Student: What surface does this minibinder cover on its target, an ASCH domain protein from Actinomycetes?

Target sequence: MQTIGFHPDYLEPVRAGTKVTTVRYREDMVVGPAELVFDTQPTIALTGEVTGVRRTRLDELTDADARADGFADRDALIERLRTVHYPDLPDDADVTVVYFRADGPA

Starting binder, 65 residues: GPSPLSPEDLRTLRFVQENLYYGEANGGSSPEDIAEARRLYRELLRKYEDNPAAIREIYRAMSPV

A model of the two together, with the target as the first chain:
């Protein structure tokens, strides 16, 4: 079963249902069961499922994509991606929007 | 499995995690430590750029959005 790792900041949005996607770069995901693992102290794991996978370009992400990811707008999402997770991510980078459902504690 | 990163580079990655990934959450790393963590993160990514397994491990340690 695949694992989706998350920064601790995203636990609350995922639990609240305001974050239903994650954007990945150079990482493969498939539709099916997944464990959602948050890097809290201690680690928290939820059972879940990848419900869809959409390959796109960073410069084609929209405000709606950002809101599904739990961000106010596209600029907020891209800034977070570039400053914490993927430095120097090109505007034309191939990224994957992973759609998921969180079911509950593992 | 064993990491494709050297033990020294794993320690560097841990410093990057502490000061860039987690650094804002706890009232924070110094600006100097954040800048150094950014420099080292880019350096790790460049060093391992042709090693997909290493790049995946580095990015997973910095768990994306």
């Amino acid at each position: 079963m695949q694992t989706i790792g998350f920064h601790p900041d995203y636990l609350e949005p995922v639990r609240a249902g305001t974050k239903v996607t994650t954007v990945r770069y150079r990482e493969d995901m498939v539709v099916g069961p997944a464990e959602l693992v948050f890097d809290t102290q201690p680690t928290i794991a939820l059972t879940g499922e990848v419900t869809g996978v959409r390959r796109t370009r960073l410069d084609e992400l929209t405000d709606a994509d950002a809101r599904a990811d739990g961000f106010a707008d596209r600029d907020a999402l891209i800034e977070r991606l570039r400053t914490v997770h993927y430095p120097d991510l090109p505007d034309d980078a191939d990224v994957t929007v992973v759609y998921f459902r969180a079911d509950g504690p593992a | 499995g064993p990491s494709p990163l050297s033990p020294e580079d794993l320690r560097t990655l841990r410093f990057v995690q502490e000061n860039l990934y987690y650094g804002e959450a706890n009232g924070g790393s110094s600006p100097e430590d954040i800048a150094e963590a950014r420099r080292l993160y880019r350096e790790l990514l460049r060093k391992y750029e042709d090693n997909p397994a290493a790049i995946r491990e580095i990015y997973r340690a910095m768990s994306p959005v």

Tutor: Its three helices and tail cover the target's G5 to Y10, T22 to Y25, D39 and H85 to D88, with the binder's terminal V65 against the target's hydrophobic F71, L77 and L81. All structures and binding outcomes here are computed predictions, not measurements. Each mutant is compared with the reference, the best design so far.

Student: What does A25S do in the binder's first helix?

Tutor: It is computed to be neutral, so the reference stays. Alanine has no steady target contact; serine's hydroxyl hydrogen-bonds to the target's D9, without evident benefit.

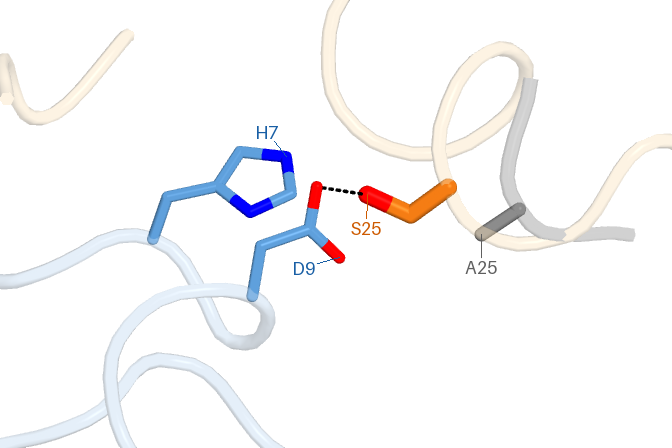
A25S beside target H7 and D9, with the old side chain gray, the new one orange and target residues blue. In every panel, a dashed line is a polar contact in that particular model; the discussion ignores those that don't recur across predictions.

Student: And S63G, in the tail?

Tutor: This too is computed to be neutral and is not kept. Serine lies against target G5 and F6 and hydrogen-bonds to D39 and H85, whereas glycine only grazes H85. Those serine contacts seem dispensable.

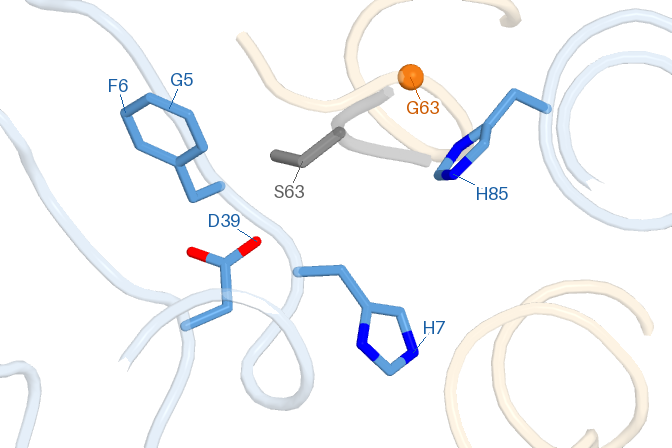
S63G with target G5, F6, H7, D39 and H85.

Student: What about Y22A, Y59W and S63P together?

Tutor: The mutant is computed to be strongly unfavorable. In the reference, binder Y22 meets target P8 and the D39 backbone, while binder Y59, in the third helix, rests on target Y25 and Y86. The mutant has no reliable placement, so its contacts are unknown and no single substitution can be blamed.

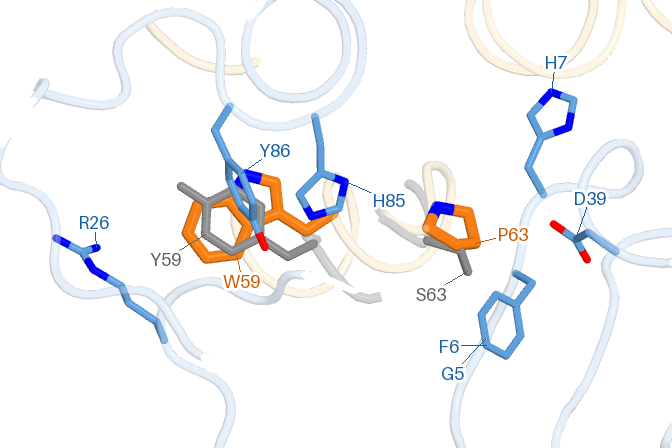
S63P and Y59W near target F6, R26, D39, H85 and Y86.

Student: How does L20E with L45Q fare?

Tutor: That pair is computed to be very unfavorable, with an uncertain binding position. Binder L20 originally brushes target T83 and V84, and binder L45 sits against target P87. Polar replacements may suit these largely nonpolar contacts poorly.

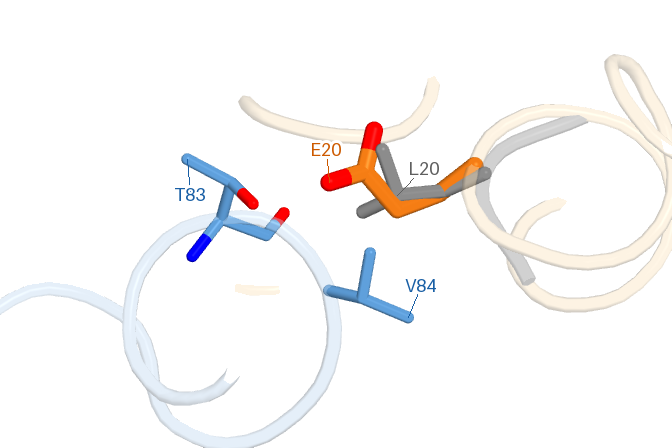
L20E, overlaid on the reference pose, beside target T83 and V84.

Student: And Y21R, R38V and S63D?

Tutor: Together they are computed to be highly unfavorable, and no dependable complex emerges. Binder R38 only skims target T83, but binder Y21 lies against target H7, P8 and H85 and hydrogen-bonds to H7 and D39. Losing that tyrosine could matter, as could putting aspartate near the target's acidic D39.

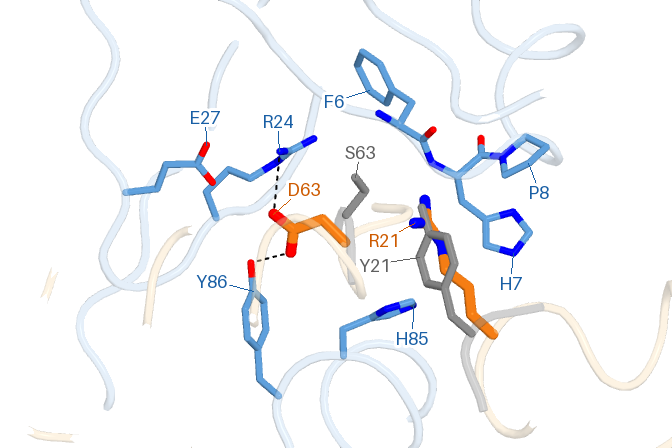
Y21R and S63D among target H7, P8, R24 and H85.

Student: What happens with Y41M, L45R and R60N?

Tutor: The combination is computed to be unfavorable, and its contacts are unresolved. From the second helix, binder Y41 hydrogen-bonds to the target's H85 backbone and joins binder L45 against target P87. Methionine lacks the hydroxyl, which may contribute; binder R60 scarcely reaches target T3 and E27.

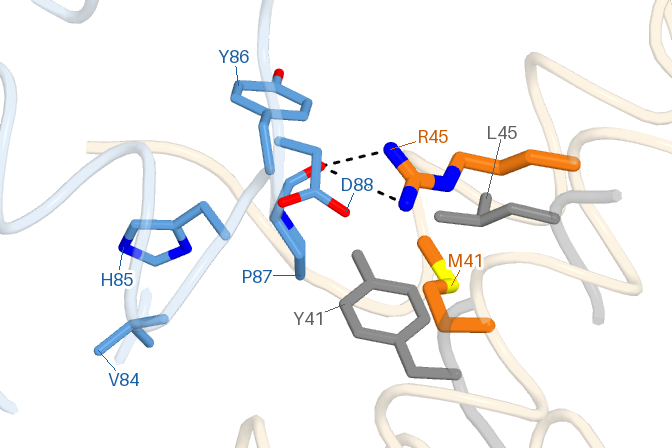
Y41M and L45R along target V84 to D88.

Student: What does M62F do alone?

Tutor: It is computed to be unfavorable. Binder M62, in the third helix, hydrogen-bonds to target H85 through its backbone, which phenylalanine could also do, so that contact doesn't explain the result. The rigid ring may fit poorly, but the mutant's position is too uncertain to tell.

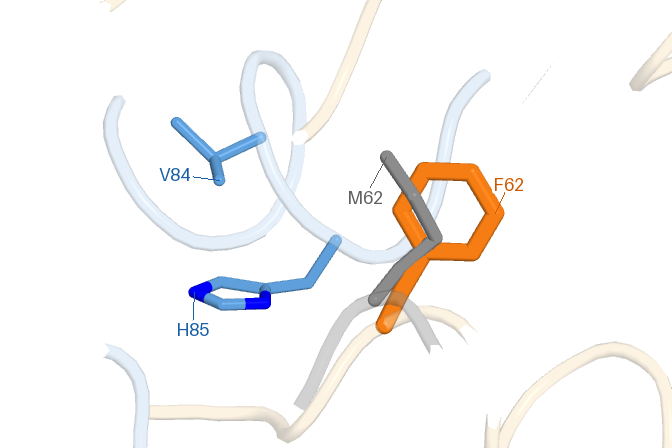
M62F beside target V84 and H85.

Student: Suppose Y21Q is paired with Y41L?

Tutor: This is also computed to be unfavorable, without a trustworthy placement. It removes the rings that meet target H7, H85 and P87, and smaller side chains plausibly cover that surface less well.

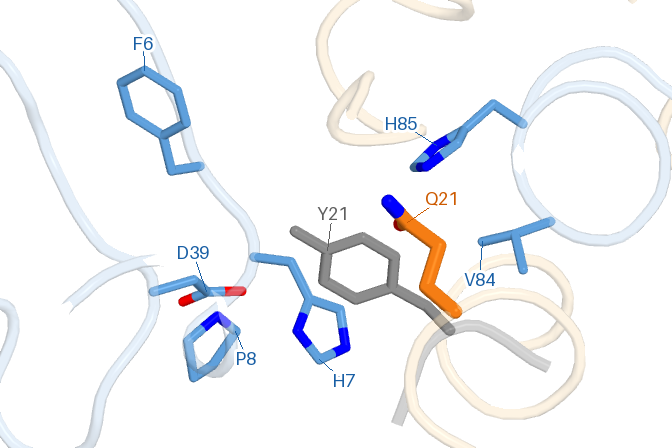
Y21Q with target H7, P8, D39 and H85.

Student: How about Q17R, E24L and P64G?

Tutor: This trio is computed to be favorable and becomes the reference. Binder Q17 and E24 have no steady target contacts, whereas R17 forms a salt bridge with target D39 and L24 grazes target T83 and V84. In the tail, proline's packing against target R24, H85 and Y86 gives way to glycine's lighter, scattered touches. The charge pair is a plausible contributor, but these substitutions are not separated here.

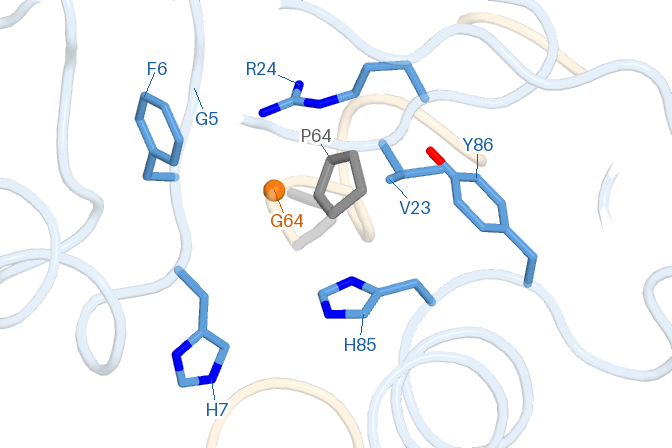
P64G among target G5, H7, R24, H85 and Y86.

Student: On that reference, what do Y21E, L45F and R60A do?

Tutor: They are computed to be strongly unfavorable, leaving the complex ill-defined. Binder R60 has no steady contact to lose, while phenylalanine adds bulk where binder L45 meets target P87. Glutamate replaces a hydrogen-bond donor to target D39 with a like charge, which could repel it.

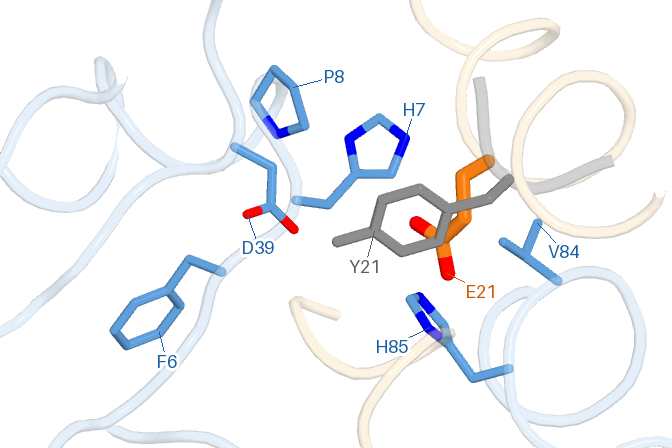
Y21E, overlaid on the reference pose, near target H7, D39 and H85.

Student: And R17W by itself?

Tutor: That substitution is computed to be very unfavorable. Tryptophan cannot reproduce arginine's salt bridge with target D39, and the mutant has no reliable placement. Lost charge, added bulk or both may be responsible.

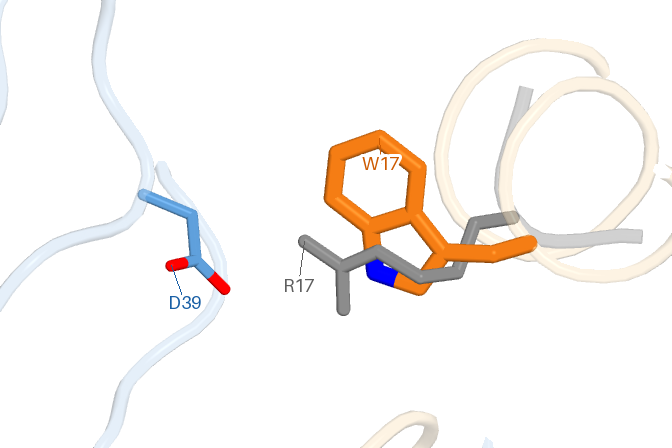
R17W beside target D39.

Student: What about L20K?

Tutor: Lysine here is computed to be highly unfavorable, with its contacts unresolved. Leucine's slight touch on target T83 and V84 hardly explains so large an effect. Perhaps it also helps hold the binder's own helices together.

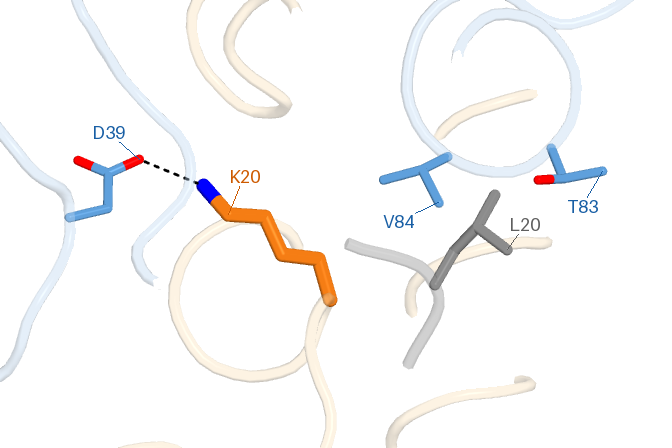
L20K with target D39, T83 and V84.

Student: How does R42E fare in the second helix?

Tutor: The charge reversal is computed to be unfavorable. Arginine rests against target P87 and D88 and forms a salt bridge with D88; glutamate merely brushes P87. Binder Y59 gains a hydrogen bond to target D88, but that apparently does not compensate for the lost charge pair.

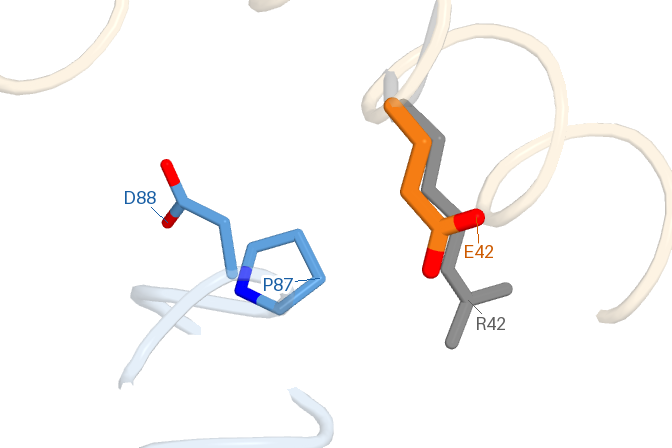
R42E beside target P87 and D88.

Student: What comes of L20N, R60Q and G64A?

Tutor: This mutant is computed to be unfavorable. Asparagine hydrogen-bonds to the backbone of target T83 and V84, which leucine only skims. Glutamine newly grazes target E27, and alanine settles against target R24 and Y86. These added contacts don't explain the decline; losing leucine's nonpolar bulk or glycine's flexibility might.

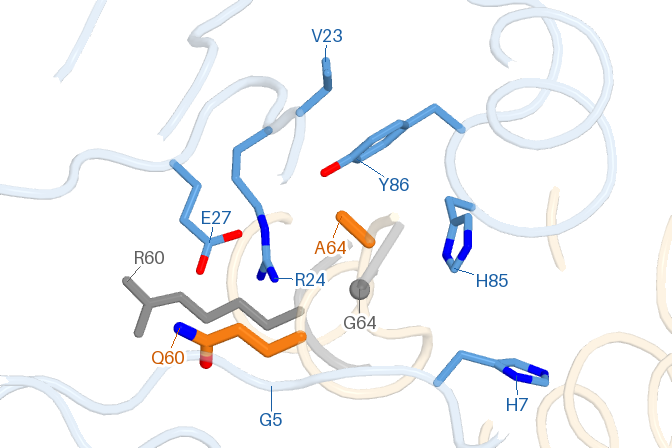
G64A and R60Q near target R24, E27, H85 and Y86.

Student: What does A25S do on the present reference?

Tutor: Here it is computed to be favorable, and it is carried forward. Alanine now lightly touches target H7, D9 and R80, and serine hydrogen-bonds to both D9 and R80. In the starting design serine bonds only to D9, so the intervening substitutions may position it to reach a second partner.

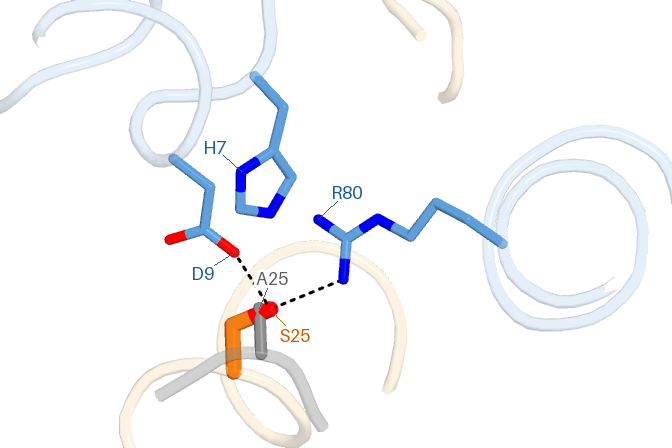
A25S with target H7, D9 and R80.

Student: And Y21F?

Tutor: Removing that one hydroxyl is computed to be strongly unfavorable. Phenylalanine lies against target H7 and H85, and its backbone still bonds to H7, but tyrosine's hydrogen bonds to target D39 and the H7 backbone are gone. This suggests that a ring alone is insufficient here.

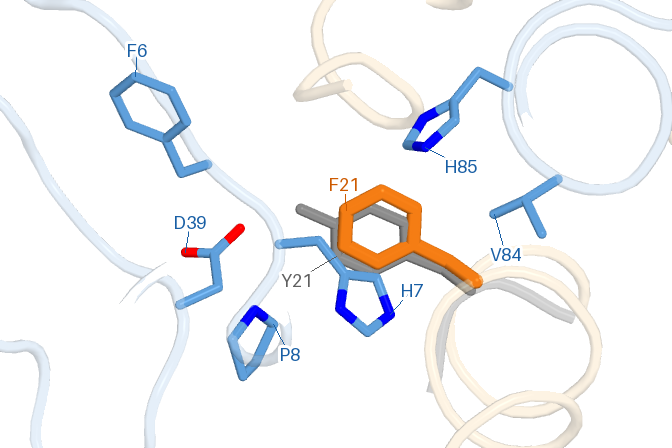
Y21F among target H7, P8, D39 and H85.

Student: What happens with R17F, R42K and Y59E?

Tutor: The set is computed to be very unfavorable, and no dependable complex results. Phenylalanine cannot form the salt bridge to target D39, and glutamate removes the ring resting on target Y25 and Y86. Lysine keeps a positive charge for target D88, though with shorter reach. Their separate shares are unknown.

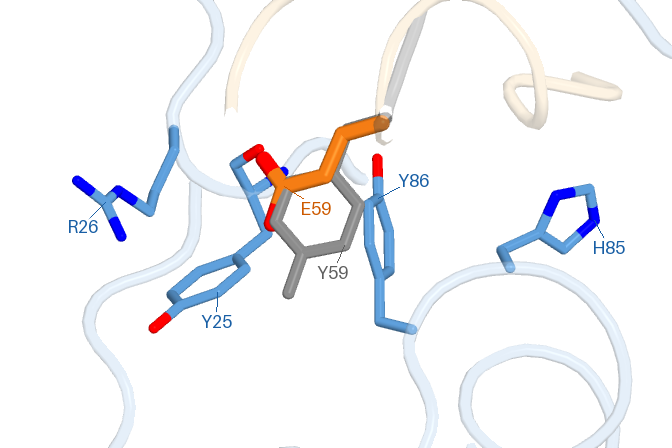
Y59E, overlaid on the reference pose, near target Y25, R26, H85 and Y86.

Student: How about P4L with R38Q?

Tutor: The pair is computed to be favorable and joins the reference. Binder position 4, in the opening loop, has no steady target contact either way, and position 38 skims target T83 as arginine or glutamine. The contacts don't explain the gain; an effect within the binder is possible.

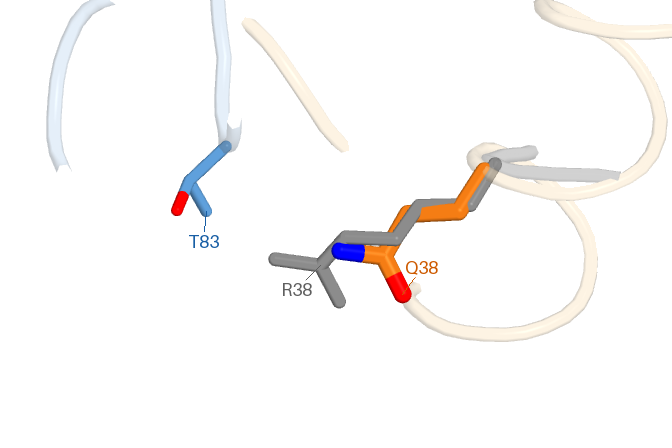
R38Q beside target T83.

Student: And P31A, Q38R and G64P?

Tutor: Together they are computed to be highly unfavorable. Binder position 31 has no steady target contact before or after, and position 38 still grazes target T83. Proline trades glycine's light touches for packing against target Y86, while binder Y59 loses contact with target R26. A stiffer tail may fit worse, but the restored arginine or P31A could also matter.

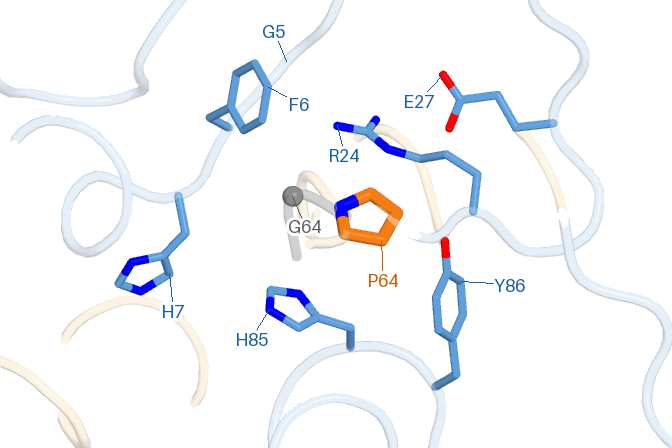
G64P among target G5, H7, R24, H85 and Y86.

Student: Which design is best overall?

Tutor: The reference carrying P4L, Q17R, E24L, A25S, R38Q and P64G. It is computed to be far more favorable than the start, with a confidently predicted interface.

Final binder: GPSLLSPEDLRTLRFVRENLYYGLSNGGSSPEDIAEAQRLYRELLRKYEDNPAAIREIYRAMSGV

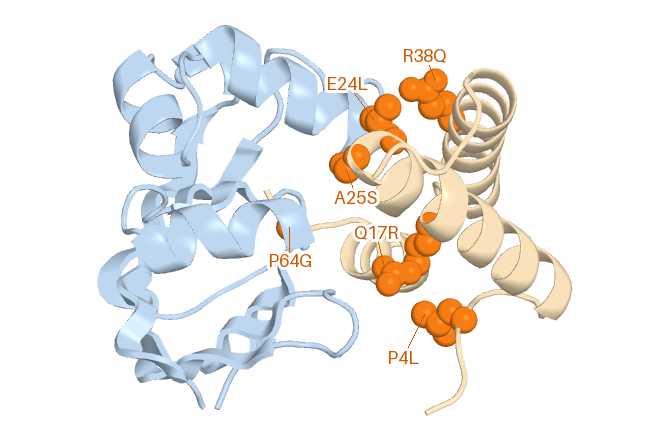
The final complex, with the target pale blue, the binder pale orange and side chains that differ from the start as orange spheres.

Student: So what does this target want from a binder?

Tutor: The predictions favor arginines at binder positions 17 and 42, paired with the target's acidic D39 and D88. They favor tyrosine at 21, with its ring against target H7 and its hydroxyl bonded to D39, and serine at 25 when it can reach both target D9 and R80. Single substitutions support each of these, as well as keeping binder L20 and M62.

Evidence from combined substitutions is less direct. It suggests retaining binder Y22 against target P8, binder Y41 and L45 against target P87, and binder Y59 against target Y25, R26 and Y86, along with a flexible glycine at 64. Binder V65 lies against the target's hydrophobic F71, L77 and L81, though no mutant varies it.

The predictions disfavor acidic side chains facing target D39 or D88, charge at binder position 20, bulky rings at 17 or 62, and loss of the hydroxyl at 21.